# Swaps at the interface of a helical minibinder and a DUF3000 protein

The target was a DUF3000 domain-containing protein from Micrococcales, possibly just one domain of it: MLLYDPMEPEPWGGRFRIVCFAQAPLETDIGLDPFLADVAWSWLVDALDARGANYVAASGTATKILSTGFGELARQGDGAQIELRASWTPLDAGIAAHVEGWSELLCMLAGLPPRSEGVTALPRRRSDRG

The starting binder was a 94-residue helical miniprotein: SEEEERREIRRELRERARRMLPLLLYWKERLERRGPDISEEAIREYLRKVARRIAWFAQVAKYLIKQVDSEDLREYIVEVFREELREMLRELFQ

In silico complex, binder last:
């Protein structure tokens, strides 16, 4: 989401703000890693920087959710997920780089390599039905 | 000191490898116990679990590289990461 405020709020450091939300299931052992939130944040910054996105005042929160099932839900086993809420102020009109950086973070959270290699299953469906 | 930083780096990377390897070995053993019923898809699912943990391990190493100011420490992180990854892969695919 791209926000605009001509008053240039001091926390933004500019008039535009990109606000993004990601939620991804995680393997439980990765979800329990104490570095999870810091690594996820660092990954976002790296993904934006690698694409030449210019920005300032990046901020956000990472929320780790761990769940344990009982009774009928015990068959699903333990669950883990991360919610990342991030915002930053773009310094140029090159929004594509910012979107692509966010997309790379989503792939990393889903367990894909940073360069989008090796994890894709075979294309399952040449579906005529969509 | 730099020696203390090197010790911390090795500890963090080794702890991740130690956490991952037993899980990956457990799932490998469960896969192999299927015997003749092992499907190609089951093998791919297992390899995906391996790939996800390698990707995560690499991201931890990249994070640690950003936390240090010394080129020698950055090279050390790369060396330890490769060492731990090689050991893990040897245990998994020997």
């Amino acid at each position: 989401m791209l926000l605009y405020d001509p008053m240039e709020p001091e926390p933004w450091g500019g008039r535009f703000r990109i606000v993004c939300f990601a939620q991804a299931p995680l393997e439980t052992d990765i979800g329990l890693d104490p570095f999870l939130a810091d690594v996820a944040w660092s990954w976002l910054v790296d993904a934006l920087d690698a694409r030449g996105a210019n920005y300032v005042a990046a901020s956000g929160t990472a929320t780790k959710i761990l769940s344990t099932g009982f009774g009928e839900l015990a068959r699903q086993g333990d669950g883990a997920q991360i919610e990342l809420r991030a915002s930053w102020t773009p310094l140029d009109a090159g929004i594509a780089a910012h979107v692509e950086g966010w997309s790379e973070l989503l792939c990393m959270l889903a367990g894909l390599p940073p360069r989008s290699e090796g994890v894709t299953a075979l294309p399952r469906r040449r579906s005529d039905r969509g | 000191s730099e020696e203390e930083e090197r010790r911390e780096i090795r500890r963090e990377l080794r702890e991740r490898a130690r956490r991952m390897l037993p899980l990956l070995l457990y799932w490998k053993e469960r896969l192999e116990r299927r015997g003749p019923d092992i499907s190609e898809e089951a093998i791919r699912e297992y390899l995906r679990k391996v790939a996800r943990r390698i990707a995560w391990f690499a991201q931890v190493a990249k994070y640690l590289i950003k936390q240090v100011d010394s080129e020698d420490l950055r090279e050390y992180i790369v060396e330890v990461f490769r060492e731990e990854l090689r050991e893990m892969l040897r245990e998994l695919f020997q």

The site ran along the target's acidic Glu27, Asp29 and Asp33, past hydrophobic Ile30, Phe35, Val39 and Trp43, to Asp46, with Met108 to Leu112 alongside. The binder faced it with helices 1 and 2. Nothing here was made or assayed, so all structures and binding effects are predictions.

Swaps always refer to the binder. Each trial was built on, and compared with, the incumbent, meaning the best design up to that point.

## Helix 2 and the target's acidic edge

Trial 1 was M20V+R53A+Q59R. Binder Met20 had no steady contact, Arg53 formed salt bridges with target Glu27 and Asp29, and Gln59 lay against target Trp43. Predicted binding was sharply reduced, and no reliable pose emerged. Removing a positive charge from between acids was a plausible cause, as was putting a long, charged arginine beside Trp43.

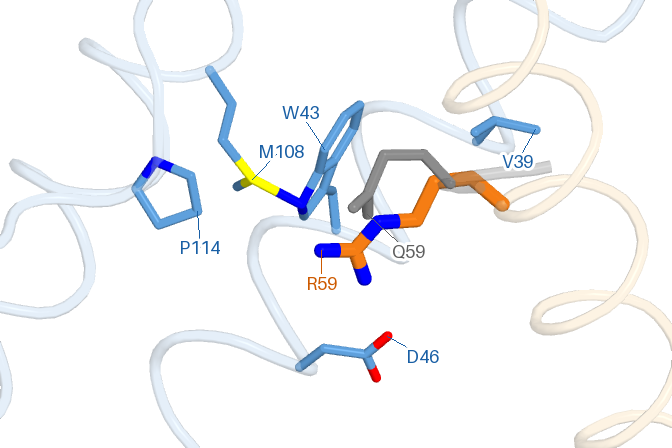
Q59R near target Val39, Trp43 and Asp46, with the old side chain gray, the new one orange and target residues blue. Here and below, any dashes link polar atoms that lie close in one sampled model; only those that persist from model to model count as bonds in the text.

In trial 2, A51Y+R52E+A55V, neither alanine had a regular partner, while Arg52 paired with target Glu27. The calculation strongly disfavored the set and could not settle on a binding mode. The charge reversal probably turned attraction into repulsion, though the bulkier neighbors may also have interfered.

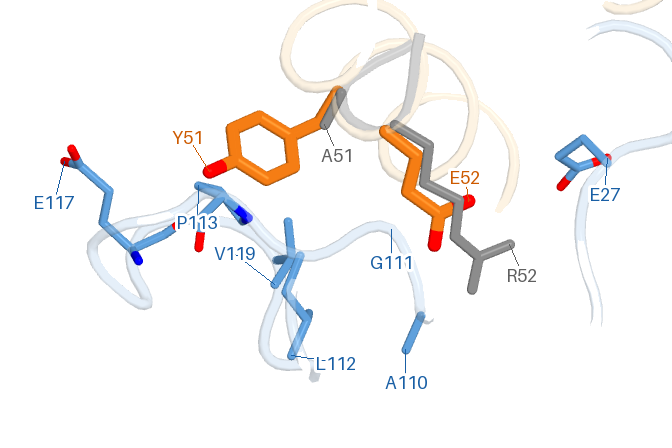
R52E and A51Y near target Glu27 and Ala110 to Pro113.

Trial 3, E41R+R53E+K62D, changed the arginine bridging target Glu27 and Asp29, plus two residues without lasting contacts. It was predicted to be very harmful, leaving the binder's placement uncertain. A glutamate at 53 would have faced acids, making repulsion a likely contributor.

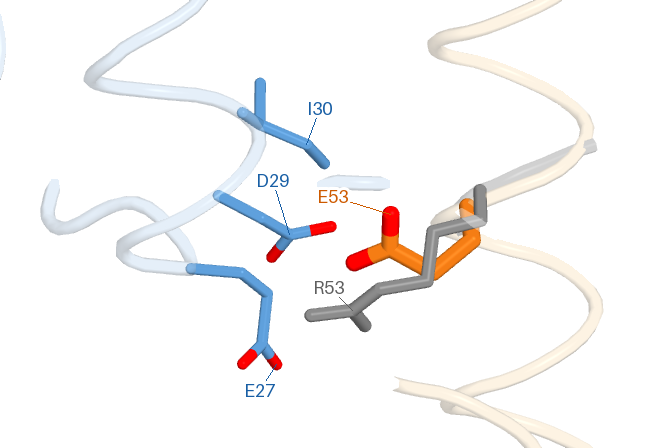
R53E with target Glu27, Asp29 and Ile30.

Trial 4 combined R48E+K49A+K62D. Of the old residues only Lys49 reached the target, brushing Glu27. Predicted binding fell steeply, again without a dependable pose. Direct contacts explained little, but each swap made the binder more negative, presumably a poor match for an acidic surface.

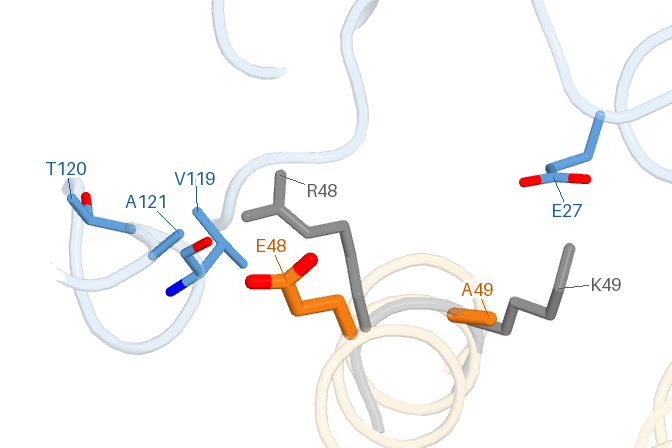
R48E and K49A near target Glu27 and Val119 to Ala121.

## The faces opposite target Ile30, Val39 and Trp43

Trial 5 was L23V+W27E+Q59A. Binder Leu23 rested on target Asp29 and Gln59 on target Trp43, while Trp27 had no steady contact. The calculation favored this combination, and it became the incumbent. Val23 and Ala59 kept the same partners and the binder's new Glu27 found none. Elsewhere, Tyr63 gained packing on target Phe35, and Lys66 a hydrogen bond to target Ser42. Smaller side chains may have let the helices sit closer, although no swap was isolated.

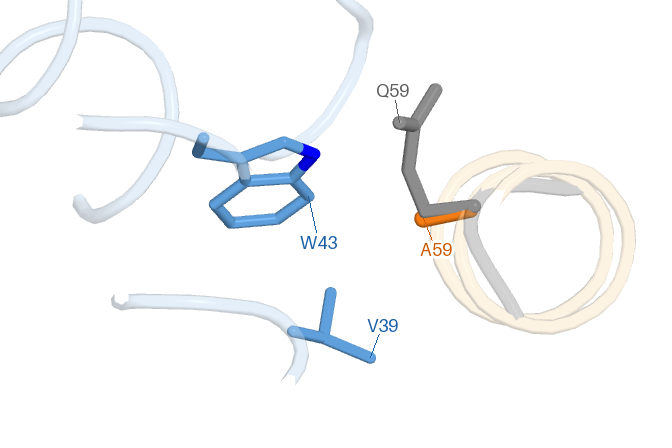
Q59A beside target Val39 and Trp43.

Trial 6 introduced M20F+P36G+Y63L. Met20 grazed target Asp29, Pro36 sat in a loop without contacts, and Tyr63 covered target Phe35, Asp38, Val39 and Ser42. Predicted binding improved, so all three swaps were carried forward.

Phe20 packed against target Asp29 and Ile30, while Leu63 kept Asp38 and Val39. Arg53 also reached Ile30, and Arg52 touched target Gly111 and hydrogen-bonded to the backbone of Leu109. A few contacts lapsed, including that of binder Glu12 with target Phe35. Better burial of Ile30 was a reasonable explanation, but the credit belonged to the set.

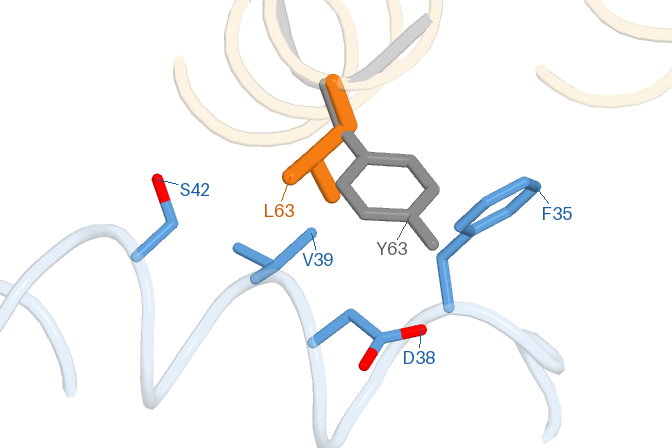
Y63L with target Phe35, Asp38, Val39 and Ser42.

Trial 7 applied E12W+F20H+A59L. Glu12 lightly touched target Phe35, Phe20 lay on target Asp29 and Ile30, and Ala59 sat against target Val39 and Trp43. The result was predicted to be severely harmful, with no trustworthy complex. Branched leucine may have crowded the spot alanine occupied, and polar histidine was probably a poorer cover for Ile30.

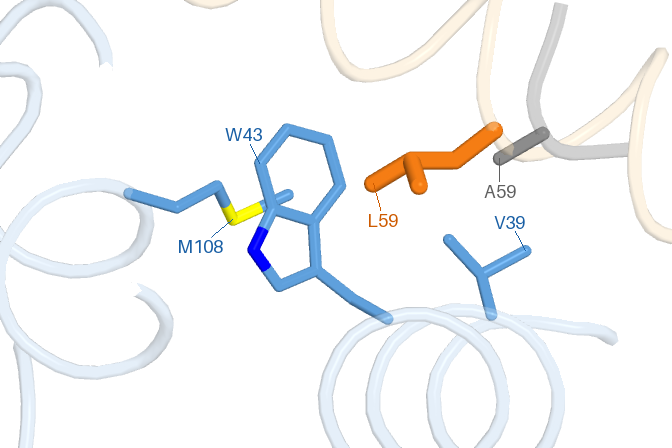
A59L near target Val39, Trp43 and Met108.

In trial 8, R19A+F20H+K49R, the old Arg19 and Phe20 both leaned on target Asp29, Phe20 also covered Ile30, and Lys49 skimmed target Glu27. Predicted binding was greatly reduced. The binder shifted: Ala19 hardly reached Asp29, His20 hardly reached Ile30, and Arg49 had no stable partner. Arg52 lost target Ile30 and Leu109, and the Glu27 residues of the two chains came close. Weaker packing by helix 1 may have unseated helix 2 as well.

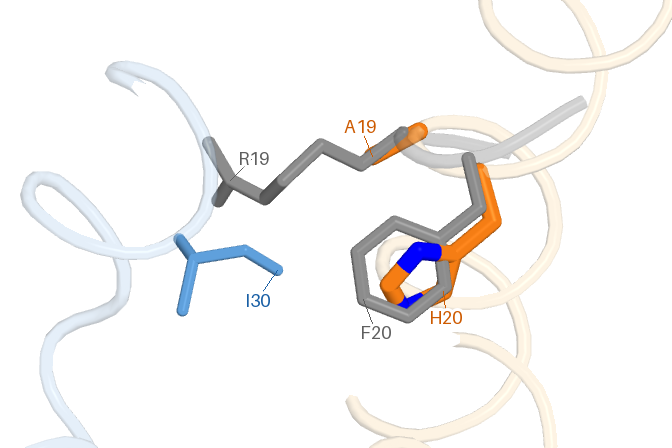
R19A and F20H with target Ile30.

## Helix 2 along the target's 108–113 stretch and Phe35 patch

Trial 9 was E12W+R48N+R52I. Glu12 grazed target Phe35, Arg48 had no steady contact, and Arg52 packed on target Ile30 and Gly111 while bonding to the Leu109 backbone. The calculation disfavored it. Trp12 did pack on Phe35, and Asn48 brushed target Gly111 and Pro113, but Ile52 retained only Gly111. An isoleucine side chain cannot donate a hydrogen bond, and that loss may have outweighed the new packing.

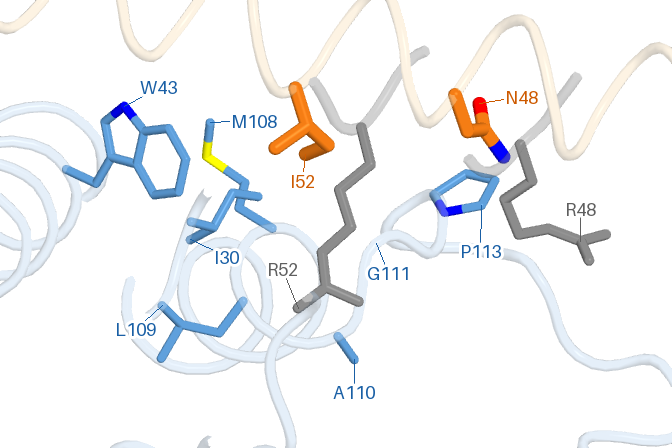
R52I and R48N near target Ile30, Leu109, Gly111 and Pro113.

Trial 10, V60E+L63Q+L64F, replaced Val60 and Leu64, both on target Phe35, and Leu63, on target Asp38 and Val39. Predicted binding was reduced. The binder adopted a different pose in which none of the new residues held a contact. Charged and polar side chains probably suited this greasy patch badly, and the effect of Phe64 could not be separated from theirs.

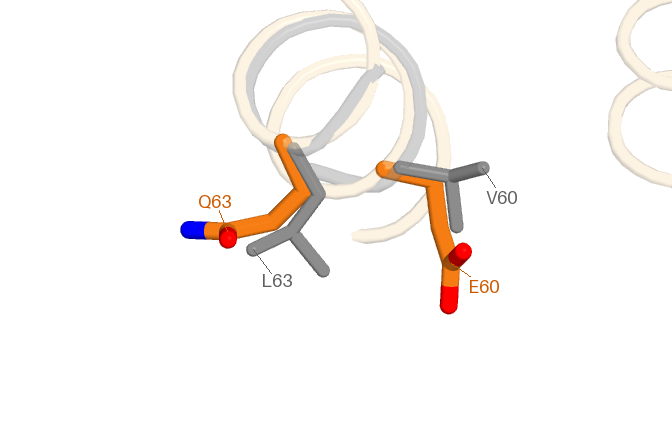
L63Q and V60E, with no target residue drawn.

Trial 11 tested R19K+F20M+L63F. Arg19 and Phe20 met target Asp29, Phe20 also met Ile30, and Leu63 lay on target Asp38 and Val39. Though chemically conservative, the swaps were predicted to be harmful. Phe63 added target Ser42, but the pose moved, Lys19 and Met20 lost their hold, and Arg52 left target Ile30 and Leu109. Flexible methionine seemed a weaker anchor than a rigid ring.

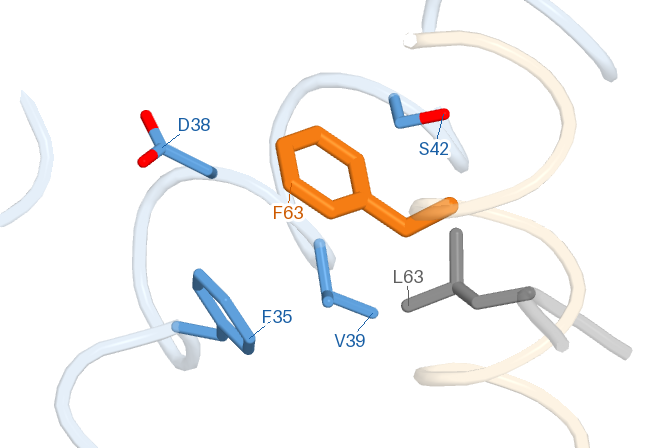
L63F with target Phe35, Asp38, Val39 and Ser42.

Trial 12 made K49R+A59V+L63R, where Lys49 had brushed target Glu27, Ala59 had touched target Val39 and Trp43, and Leu63 target Asp38 and Val39. The calculation heavily disfavored the variant and gave no credible pose. Valine's branching may have fitted poorly at 59, and Arg63 would have brought charge onto Val39, despite the acid next door.

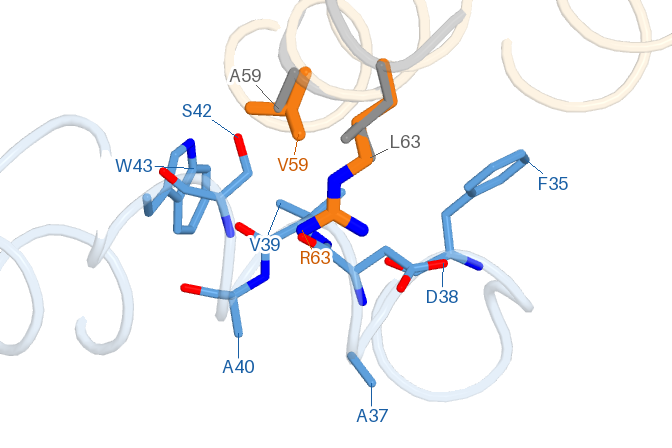
L63R and A59V near target Phe35, Asp38, Val39 and Trp43.

## The binder's periphery and the rim of the site

Trial 13 was A42D+L47R+F57L, all at helix 2 positions lacking steady target contact. It was predicted to be helpful and became the incumbent. The new residues stayed off the target too, yet Arg19 gained a hydrogen bond to the backbone of target Asp29 and a salt bridge with Asp33, and Glu12 returned to target Phe35. The effect looked indirect, perhaps through repacking of the binder's helices, and the contacts did not reveal which swap mattered.

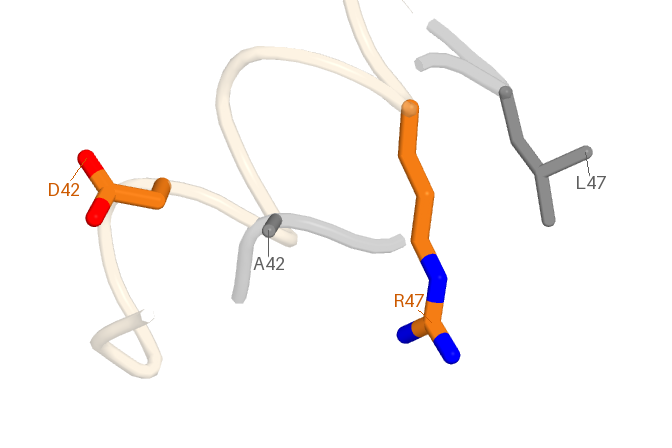
L47R and A42D, with no target residue drawn.

In trial 14, S1G+D37R+R48E, Ser1 and Asp37 were loop residues without contacts, and Arg48 just reached target Gly111 and Leu112. Predicted binding declined. None of the replacements engaged the target, and Arg52 lost its bond to the backbone of target Leu109. An acid at 48 may have drawn that nearby arginine away.

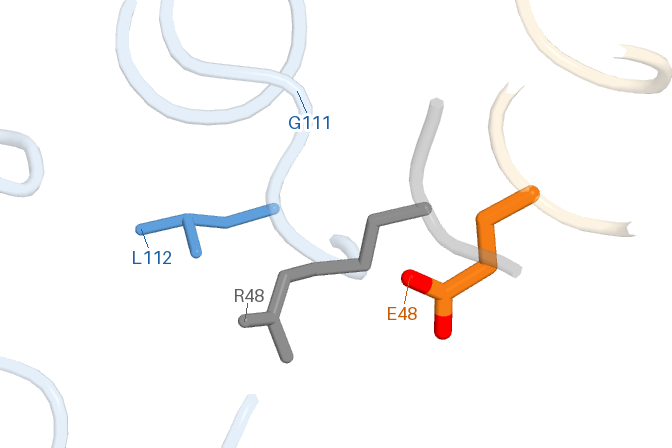
R48E near target Gly111 and Leu112.

Trial 15 brought F20K+A58T+K66N. Phe20 covered target Asp29 and Ile30, Ala58 had no regular partner, and Lys66 hydrogen-bonded to target Ser42 and paired with Asp46. The calculation disfavored this by a wide margin. In a shifted pose, Lys20 kept only Asp29, Thr58 made no steady contact, and Asn66 kept Ser42 without the salt bridge. Giving up both hydrophobic cover and a charge pair was the likely cost.

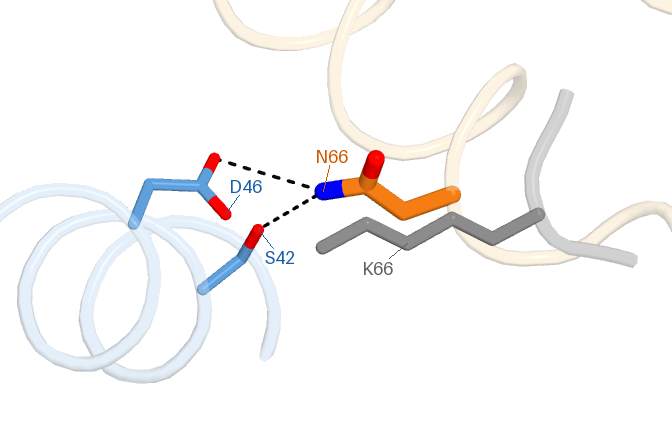
K66N with target Ser42 and Asp46.

Trial 16 was E4A+E12Q+D37R, and among these only Glu12 touched the target, at Phe35. The swaps were predicted to be harmless, with binding essentially unchanged, and the incumbent stayed. Gln12 merely grazed Phe35, suggesting a dispensable contact, while Ala4 and Arg37 found no partner. Since D37R was tolerated here, R48E became the stronger suspect in trial 14.

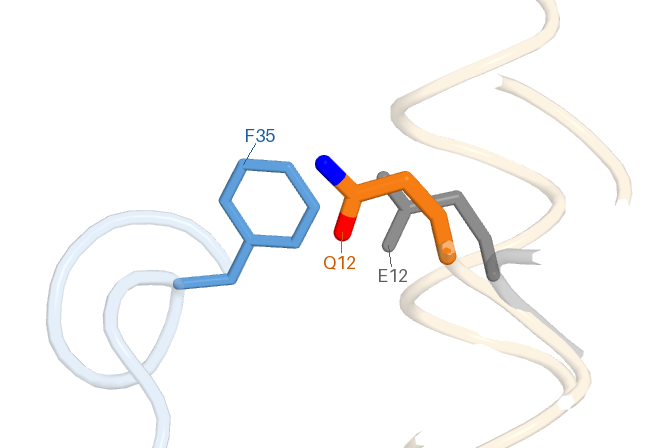
E12Q beside target Phe35.

## Around target Ile30 and Met108

Trial 17 combined F20V+R52A+I54F. Phe20 lay on target Asp29 and Ile30. Arg52 packed on target Ile30 and Gly111 and by then bonded to the backbones of both Pro25 and Leu109, while Ile54 had no steady contact. Predicted binding was reduced. The binder slid, leaving Val20 on Asp29 alone, Ala52 on target Pro113 and Phe54 without a partner, and Trp56 lost target Trp43. The shorter side chains apparently could not reach Ile30 or replace the backbone bonds.

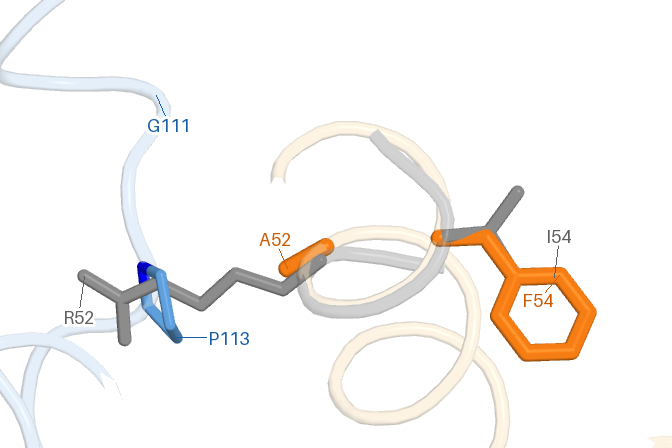
R52A and I54F near target Gly111 and Pro113.

Trial 18 was F20R+A55W+E75D. Phe20 packed on target Asp29 and Ile30, Ala55 skimmed target Trp43 and Met108, and Glu75, in helix 3, had no contact. The set was predicted to be highly harmful. Trp55 reached target Met108 and Leu112, but the pose shifted, Arg20 missed Ile30, and Arg19 lost its bond to the Asp29 backbone. The bulky indole may have displaced the binder, while arginine probably failed to replace phenylalanine's packing.

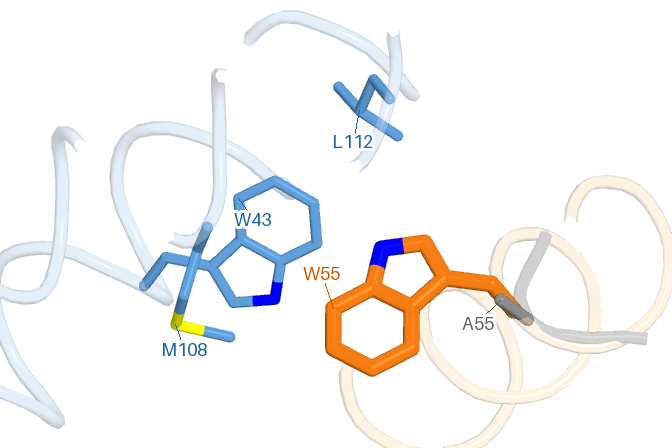
A55W with target Trp43, Met108 and Leu112.

## What the target asked of a binder

The best design was the trial 13 incumbent, carrying L23V+W27E+Q59A, M20F+P36G+Y63L and A42D+L47R+F57L. Its predicted binding was far better than the start's, and its interface was modelled with confidence.

Final sequence: SEEEERREIRRELRERARRFLPVLLYEKERLERRGGDISEEDIREYRRKVARRIAWLAAVAKLLIKQVDSEDLREYIVEVFREELREMLRELFQ

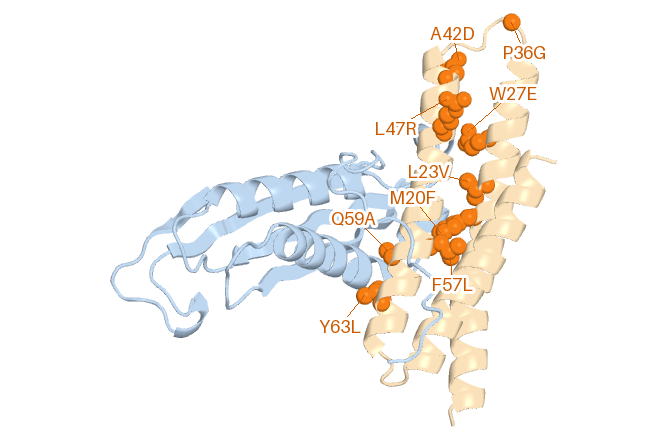
The final complex, with the target pale blue, the binder pale orange and side chains that differ from the start as orange spheres.

The predictions favored a hydrophobic center. Binder Phe20 covered target Ile30, Val60 and Leu63 met target Phe35, and a small Ala59 fitted against target Val39 and Trp43. Binder Trp56, never swapped, spanned target Ile30, Leu36, Val39 and Trp43 and hydrogen-bonded to Asp33.

Around that center they favored positive side chains. Binder Arg16 and Arg19 paired with target Asp33, Lys49 with Glu27, Arg53 with Glu27 and Asp29, and Lys62 and Lys66 with Asp46. Binder Arg52 served differently, donating hydrogen bonds to the target backbone at Pro25 and Leu109.

The calculation disfavored sets that put acids at binder positions 48, 52, 53 or 62, replaced Phe20, enlarged Ala55 or Ala59, or made 60 or 63 polar. Because swaps always came in groups, these preferences remained inferences. Extra packing from a large side chain was no guarantee of better predicted binding, especially when the contacts around target Ile30 gave way.